# Side-chain replacements in an antibody Fv against a DUF4240 protein

This site on a DUF4240 domain-containing protein from Streptomycetaceae mixes acidic side chains, exposed loop backbone and nonpolar patches. A binder must cover the nonpolar surface without leaving the neighboring polar groups stripped of water and unpaired. All structures and outcomes here are computed rather than measured, so experiments could disagree.

Target sequence: MEDCRPTEPDPDAELLAATLTERLAQSPLSLVIGFAEQLSWALYRLDRKEYGHDLGGDAFLYARAAVVTAGRTEFDSVLQHPSAFTSYAIAPIWAEPLLYTPDQAYKRITEEEWDRDTRYSYESFSNTEGWAD

Starting Fv: VH: DVQLQESGPSLVKPSQTLSLTCSVTGDSKSSLSWSWIRKFPGNRLEYMGYVSKDGKSTYNPSLKSRISITRDTSKNQYYLDLNSVTTEDTATYYCANYNIYYWGQGTLVTVSA VL: DIVLTQSPATLSVTPGNSVSLSCRASQSVGVFLHWYQQKSHESPRLLIKYASFLESGIPSRFRGRGRGTRFRLSINSVETEDFGMYFCQQDFLSPPTFGGGTKLEIK

The predicted pose of the binder on its target:
Amino acid sequence: MEDCRPTEPDPDAELLAATLTERLAQSPLSLVIGFAEQLSWALYRLDRKEYGHDLGGDAFLYARAAVVTAGRTEFDSVLQHPSAFTSYAIAPIWAEPLLYTPDQAYKRITEEEWDRDTRYSYESFSNTEGWAD
Amino acid sequence: DVQLQESGPSLVKPSQTLSLTCSVTGDSKSSLSWSWIRKFPGNRLEYMGYVSKDGKSTYNPSLKSRISITRDTSKNQYYLDLNSVTTEDTATYYCANYNIYYWGQGTLVTVSA
Amino acid sequence: DIVLTQSPATLSVTPGNSVSLSCRASQSVGVFLHWYQQKSHESPRLLIKYASFLESGIPSRFRGRGRGTRFRLSINSVETEDFGMYFCQQDFLSPPTFGGGTKLEIK
């Protein structure tokens, strides 16, 4: 008999993702594509060794997503001061539903799967300049 | 609905290079990153490394001087080369997707004189 | 590297009974812990991702719990198809690592 305490509640990423998907799906397709481009670009800018250290790829991606979700002021602060990223890296939450909201909106608008081809990859370790040296 | 199939020799001599191929079907584009994992006798699993969709490779530090993982996007094939093998490299080798949710069938490679 | 210690190494159970398998991490992995099943002559199959999220197609009798350093996989009312090896795996820090496994066998 083990004392398995319930984990503390995580942010409701699924509810937020569903809400964002619904708003994007009611938008022109060009705005959905532009959102995906801006999201991927923001994540790419944080894909650097001074932020990522030894984090696993998905842990690093979700930590970066938390910074982007925190808003522009925080994002800009983290870009200027890499030490500000540390608190996001300690216990990243699962954010996969949030990352694919533009893909889900695209599917809802067009009834086709999006073979997303953003200018910048959101995948961890893809920013070659950020991982040089 | 991706399928992975490992292929290559089942027997390799010590000091040689172990070379394996992972063939991927059901992926209409080479948009995914791919990993190699091995399972030793006695059920110990070891993550070996991956190659990203952009061709960048990342390796387990325990192997970094001996390992190469590459891809051929035009063939939907991904490759593992492990140099200077010893009998301790005898294992079942699996390819898998980046986050290692979906695995191939595995291929046993024996390193023996 | 993060060491994952699974216990017990072997668990004998009569079908219909329930079991709980343990995985302990040498340092916190948050929720970045996943569970796999591997039956004889088969590849590992993902059961649970991110500690508690059931993979599509996995029966609801499987449940994962935990956060940080202590994790459990429960199987409610074990069926004959459930016997085999179970592994936990973390991907919080590179490299990803696996536990040594728990063999679930018929009593």

Binder residues carry the prefix VH or VL, and unprefixed residues belong to the target. Numbering is sequential along each chain and follows no antibody scheme. Each mutant derives from the current lead, initially the starting Fv.

## VH S33A and VL F92Y

Together, VH S33A and VL F92Y are predicted to weaken binding greatly. In the starting Fv, VH S33 hydrogen-bonds to E123, while VL F92 rests against L55, A59 and P92. The mutant cannot be placed reliably, so the lost serine hydroxyl and the added tyrosine hydroxyl are both possible causes. Neither replacement is kept.

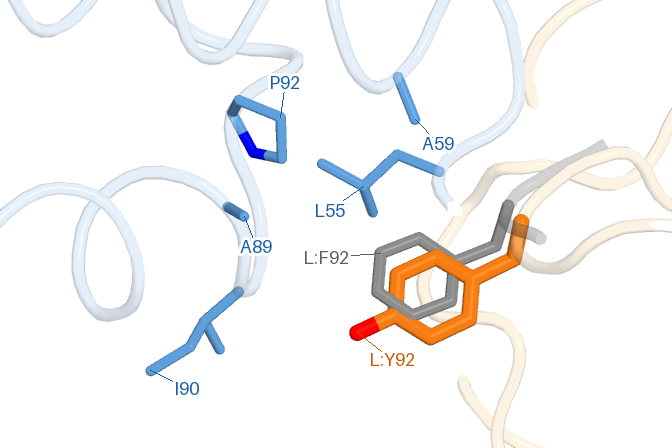
VL F92Y near L55, A59 and P92, with the old side chain gray, the new one orange and target residues blue. Throughout, dashed lines are the polar contacts of just the one model drawn; only those that persist from model to model count as bonds in the text.

## VH S33I and VL L93F

The mutant carrying VH S33I and VL L93F ranks far worse and is dropped. Isoleucine cannot hydrogen-bond to E123, and phenylalanine may fit poorly where VL L93 meets D54 and L55. With no dependable model of the complex, both explanations are tentative.

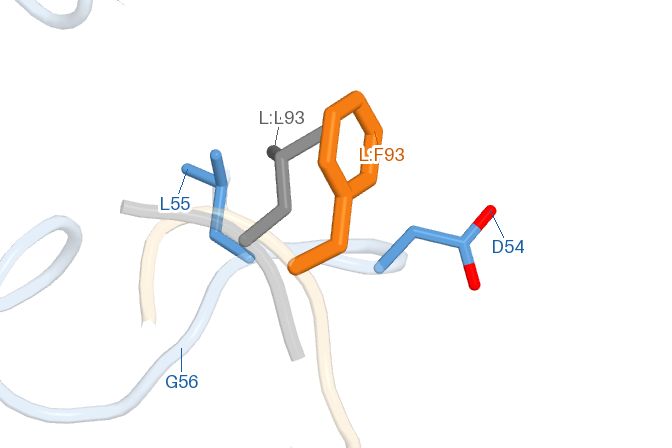
VL L93F beside D54, L55 and G56.

## VL V31D and VL S94N

VL V31D with VL S94N gives a better predicted binder, which becomes the current lead. In CDR-L3, VL N94 retains the main-chain hydrogen bond to D54 and adds a bond to the L55 backbone, plausibly because its amide reaches farther than a serine hydroxyl. VL D31 only grazes P6, against which VL R67 now settles. The contributions cannot be separated.

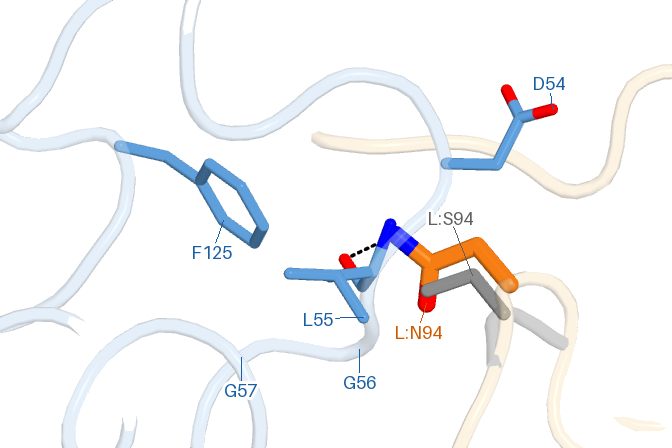
VL S94N with D54, L55, G56 and F125.

## VL F53Y

VL F53Y leaves predicted binding about the same and is not adopted. Either ring at this CDR-L2 position lies against I93, and the added hydroxyl finds no bonding partner on the target. The contact between VL R67 and P6 is lost.

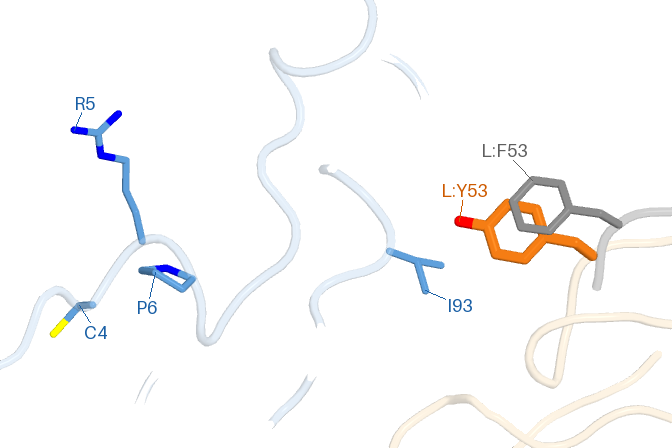
VL F53Y near R5, P6 and I93.

## VH D54E, VH K56V and VL F92Y

Combining VH D54E, VH K56V and VL F92Y hardly alters the ranking, so the current lead stands. In CDR-H2, VH E54 hydrogen-bonds to S126, and VH V56 trades the lysine's bond to T128 for packing against F125, T128 and W131. VL Y92 bonds to the backbone of A89 and I90. These gains may be offset as VL F32 leaves A91 and I93, and VL Y50 leaves I93.

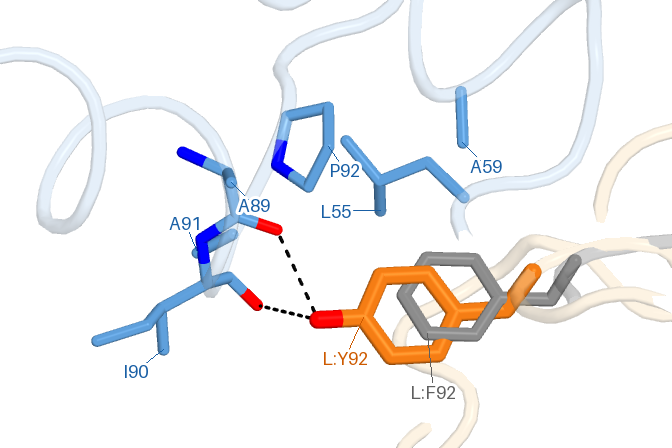
VL F92Y among L55, A89, I90 and P92.

## VH L32K, VH K56V, VH T58I and VL F92Y

The set VH L32K, VH K56V, VH T58I and VL F92Y is predicted to stabilize the complex and is carried forward. The Fv shifts on the target. Where threonine only brushed F125, VH I58 joins VH V56 against F125 and W131, and VH S52 bonds to the F125 backbone. VL Y92 again reaches the backbone of A89 and I90, while VH K32 makes no persistent contact.

Since the preceding mutant also has VH V56 and VL Y92, fuller coverage of the aromatic patch by isoleucine is a plausible, though not isolated, source of the gain.

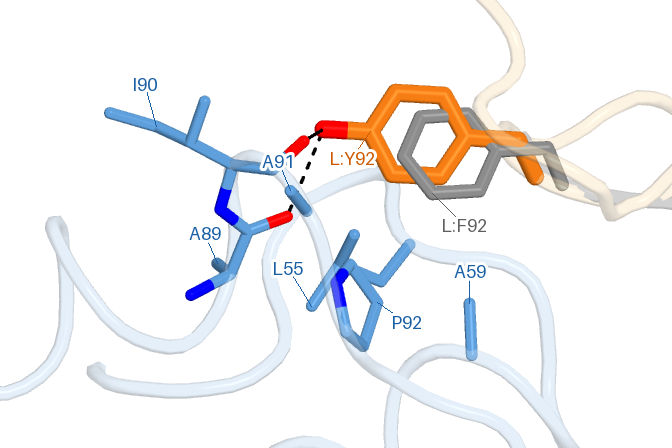
VL F92Y with L55, A59, A89, I90 and P92.

## VL F32I, VL D91Q and VL Y92W

VL F32I, VL D91Q and VL Y92W yield a far poorer predicted binder and are discarded. In the current lead, VL F32 spans D58, A59, Y62 and P92, a surface that isoleucine may cover less well. Tryptophan is bulkier than VL Y92 and lacks its hydroxyl. Any relief of repulsion between VL D91 and D58 appears insufficient, although the mutant's bound geometry is uncertain.

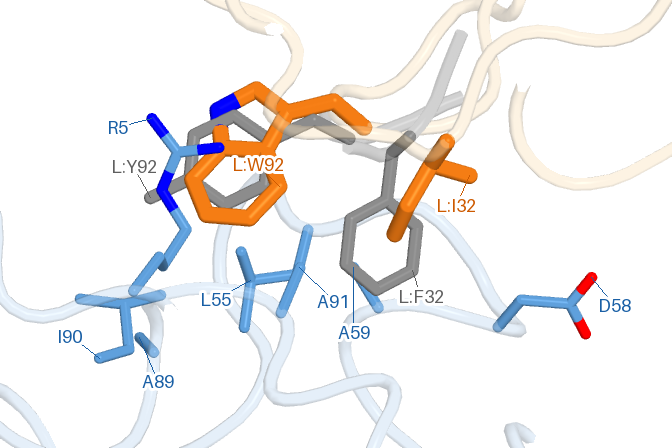
VL Y92W and VL F32I near L55, D58, A59, A89 and I90.

## VH S33D, VL F32G, VL Y50R and VL Y92K

VH S33D, VL F32G, VL Y50R and VL Y92K are predicted to impair binding severely, and none is retained. No trustworthy arrangement emerges. The replacements remove three rings that together contact L55, A59, Y62, P92 and W94, and may put a carboxylate near E123. The new positive charges apparently do not compensate, even on an acidic target.

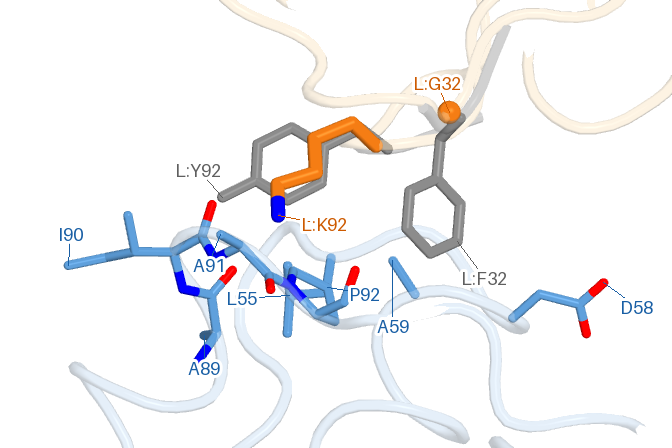
VL Y92K and VL F32G, laid onto the earlier design's pose, near L55, D58, A59 and P92.

## VH D54E

On its own, VH D54E ranks about level with the current lead and is set aside. Both acids lie against S126, so the extra methylene seems to offer little, despite a new hydrogen bond from VH Y50 to the S124 backbone.

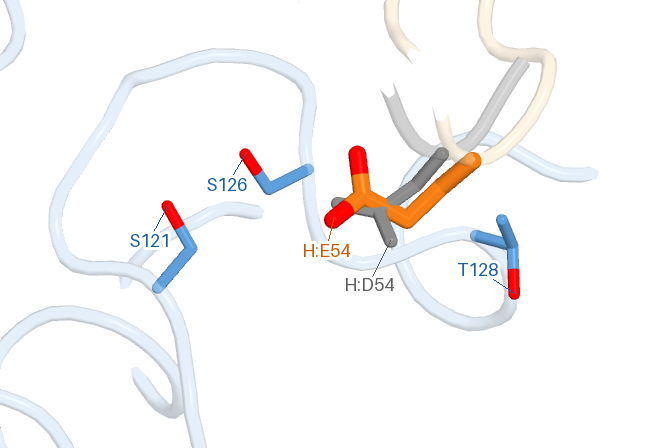
VH D54E beside S121, S126 and T128.

## VH S30L, VH N99T, VL D91Y and VL Y92T

With VH S30L, VH N99T, VL D91Y and VL Y92T, the complex is predicted to be strongly destabilized, and the current lead is unchanged. VL T92 keeps the main-chain bond to G56 but loses the ring's packing and the bonds to A89 and I90. That loss probably outweighs the new contact of VL Y91 with G56. Both VH positions remain peripheral.

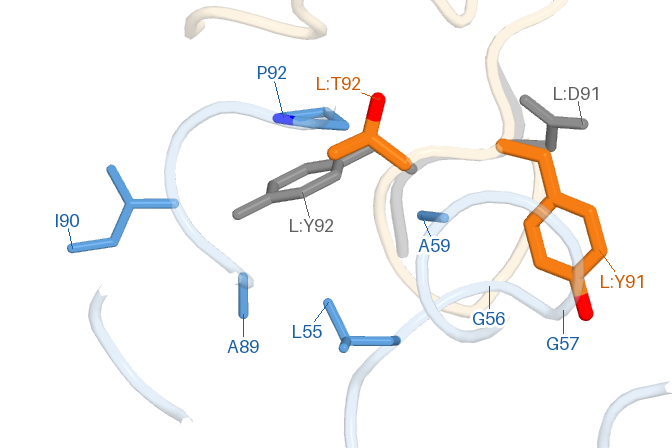
VL Y92T and VL D91Y with L55, G56, A59 and P92.

## VH K29R, VH K53R, VL D31T and VL Y92F

Predicted binding is essentially unchanged by VH K29R, VH K53R, VL D31T and VL Y92F, which are not kept. VL F92 gives up the hydroxyl's bonds but still covers L55 and A59, suggesting that the ring matters more. New contacts, including VH R53 against S121, could mask a cost. VH R29 and VL T31 only skim the target.

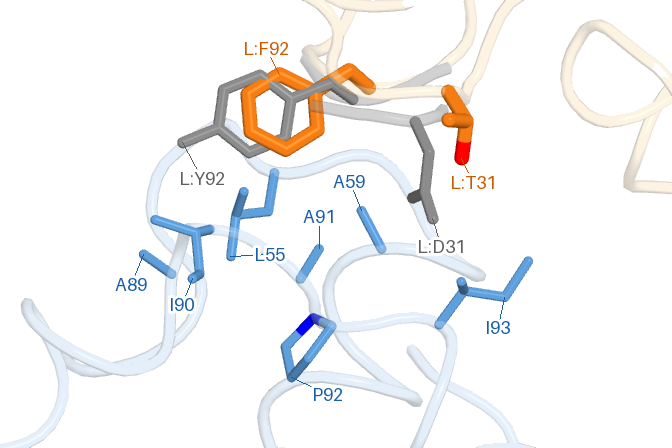
VL Y92F and VL D31T near L55, A59, A91 and I93.

## VL P96F

VL P96F is predicted to strengthen binding and joins the current lead. The CDR-L3 proline has no lasting target contact, whereas phenylalanine reaches G56. Glycine leaves its backbone accessible, which probably suits a flat ring. Elsewhere, VH K53 bonds to S126 and packing on I93 increases, while contacts with W94 and the bond to I90 are lost.

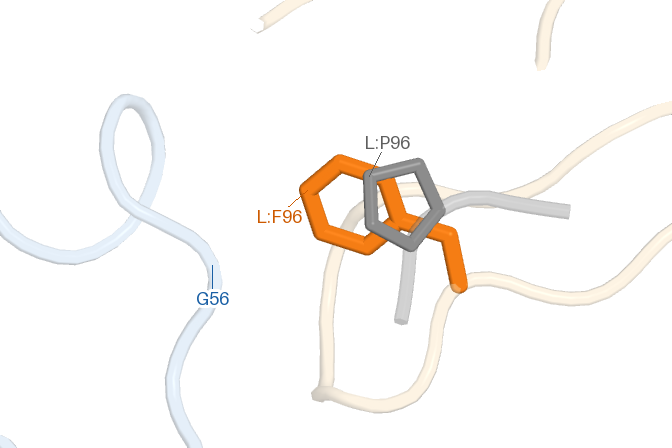
VL P96F beside G56.

## VH D54L and VH I58E

The pair VH D54L and VH I58E ranks worse and is rejected. VH L54 still meets S126, but VH E58 loses the isoleucine's contact with F125. VH V56 also leaves that ring, and hydrogen bonds from VH S52 and VH K53 disappear. A carboxylate facing the aromatic patch is the likelier cause.

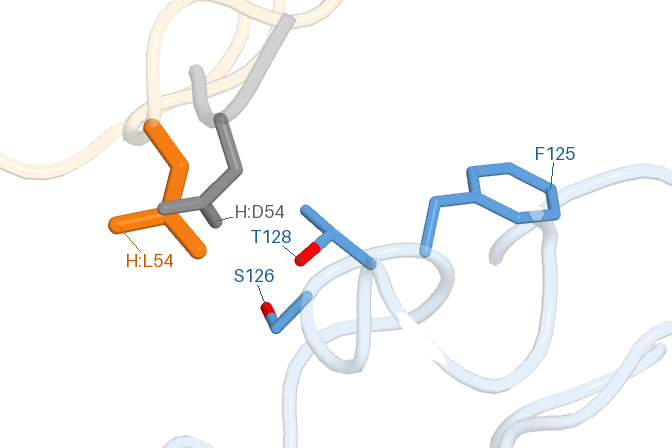
VH D54L near F125, S126 and T128.

## VL L93P

VL L93P makes a poorer predicted binder, so leucine stays. Proline keeps only glancing contact with D54 and L55, and VL F96 comes away from G56. The shorter, constrained residue may both reduce packing and reshape CDR-L3.

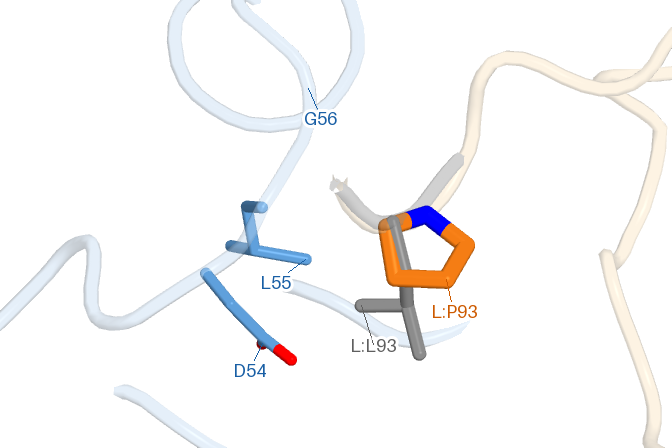
VL L93P alongside D54, L55 and G56.

## VH D54Q, VL Y50V and VL S52T

VH D54Q, VL Y50V and VL S52T are predicted to improve binding and are adopted. VH Q54 hydrogen-bonds to S126 as VH K53 lets go, and shedding a negative charge may help against this acidic protein. VL V50 keeps contact with I93 but forfeits the tyrosine's bonds to D58 and Y62. VL T52 stays clear of the target, and VL N94 loses its bond to L55. The contacts alone do not explain the gain.

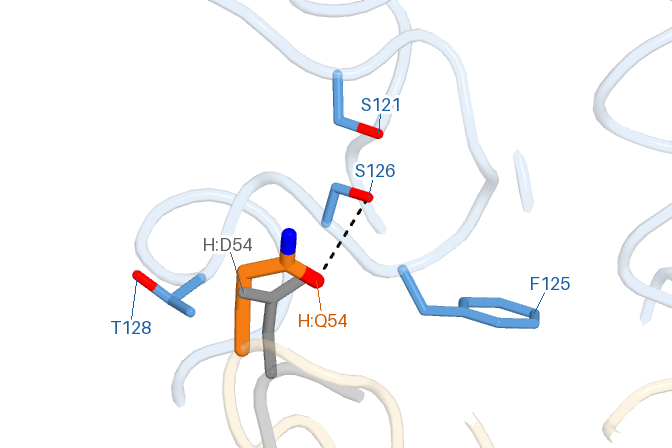
VH D54Q with S121, F125, S126 and T128.

## The final design and what the site favors

The last mutant is the best overall and a far better predicted binder than the starting Fv. It carries VH L32K, VH D54Q, VH K56V and VH T58I, together with VL V31D, VL Y50V, VL S52T, VL F92Y, VL S94N and VL P96F.

Final Fv: VH: DVQLQESGPSLVKPSQTLSLTCSVTGDSKSSKSWSWIRKFPGNRLEYMGYVSKQGVSIYNPSLKSRISITRDTSKNQYYLDLNSVTTEDTATYYCANYNIYYWGQGTLVTVSA VL: DIVLTQSPATLSVTPGNSVSLSCRASQSVGDFLHWYQQKSHESPRLLIKVATFLESGIPSRFRGRGRGTRFRLSINSVETEDFGMYFCQQDYLNPFTFGGGTKLEIK

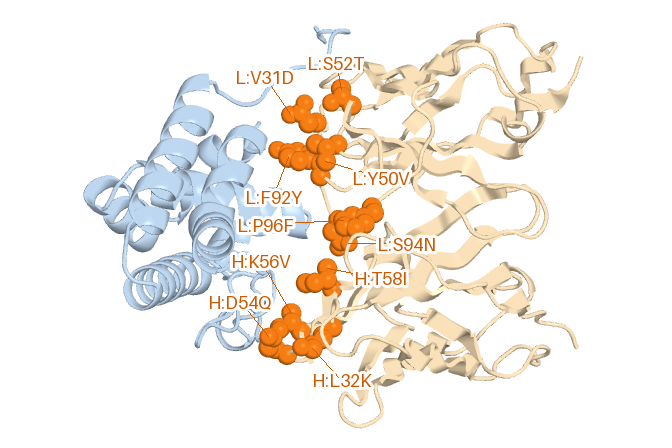
The final complex, with the target pale blue, the binder pale orange and side chains that differ from the start as orange spheres.

The predictions favor two areas of nonpolar packing edged by hydrogen bonds. In CDR-H2, branched aliphatic VH V56 and VH I58 cover F125 and W131, and VH Y50 adds a ring against F125. Neutral polar VH S52 and VH Q54 bond to the F125 backbone and to S126, respectively.

In CDR-L3, the predictions favor tyrosine or phenylalanine at VL 92 over L55 and A59, leucine at VL 93, and phenylalanine at VL 96 against G56. Single replacements support the last two. VL Y92 and VL N94 pair their main chains with G56 and D54. Nearby, aromatic VL F32 covers the helical surface around A59 and Y62, while VL 50 can be as small as valine.

The models disfavor proline at VL 93 and probably an acid at VH 58. Tryptophan, lysine or threonine at VL 92, and replacements of VH S33, VL F32 or VL D91, occur only in far poorer predicted binders, always alongside other changes. Their individual costs are unknown, but the predictions favor avoiding them, even though VL D91 sits near the like-charged D58.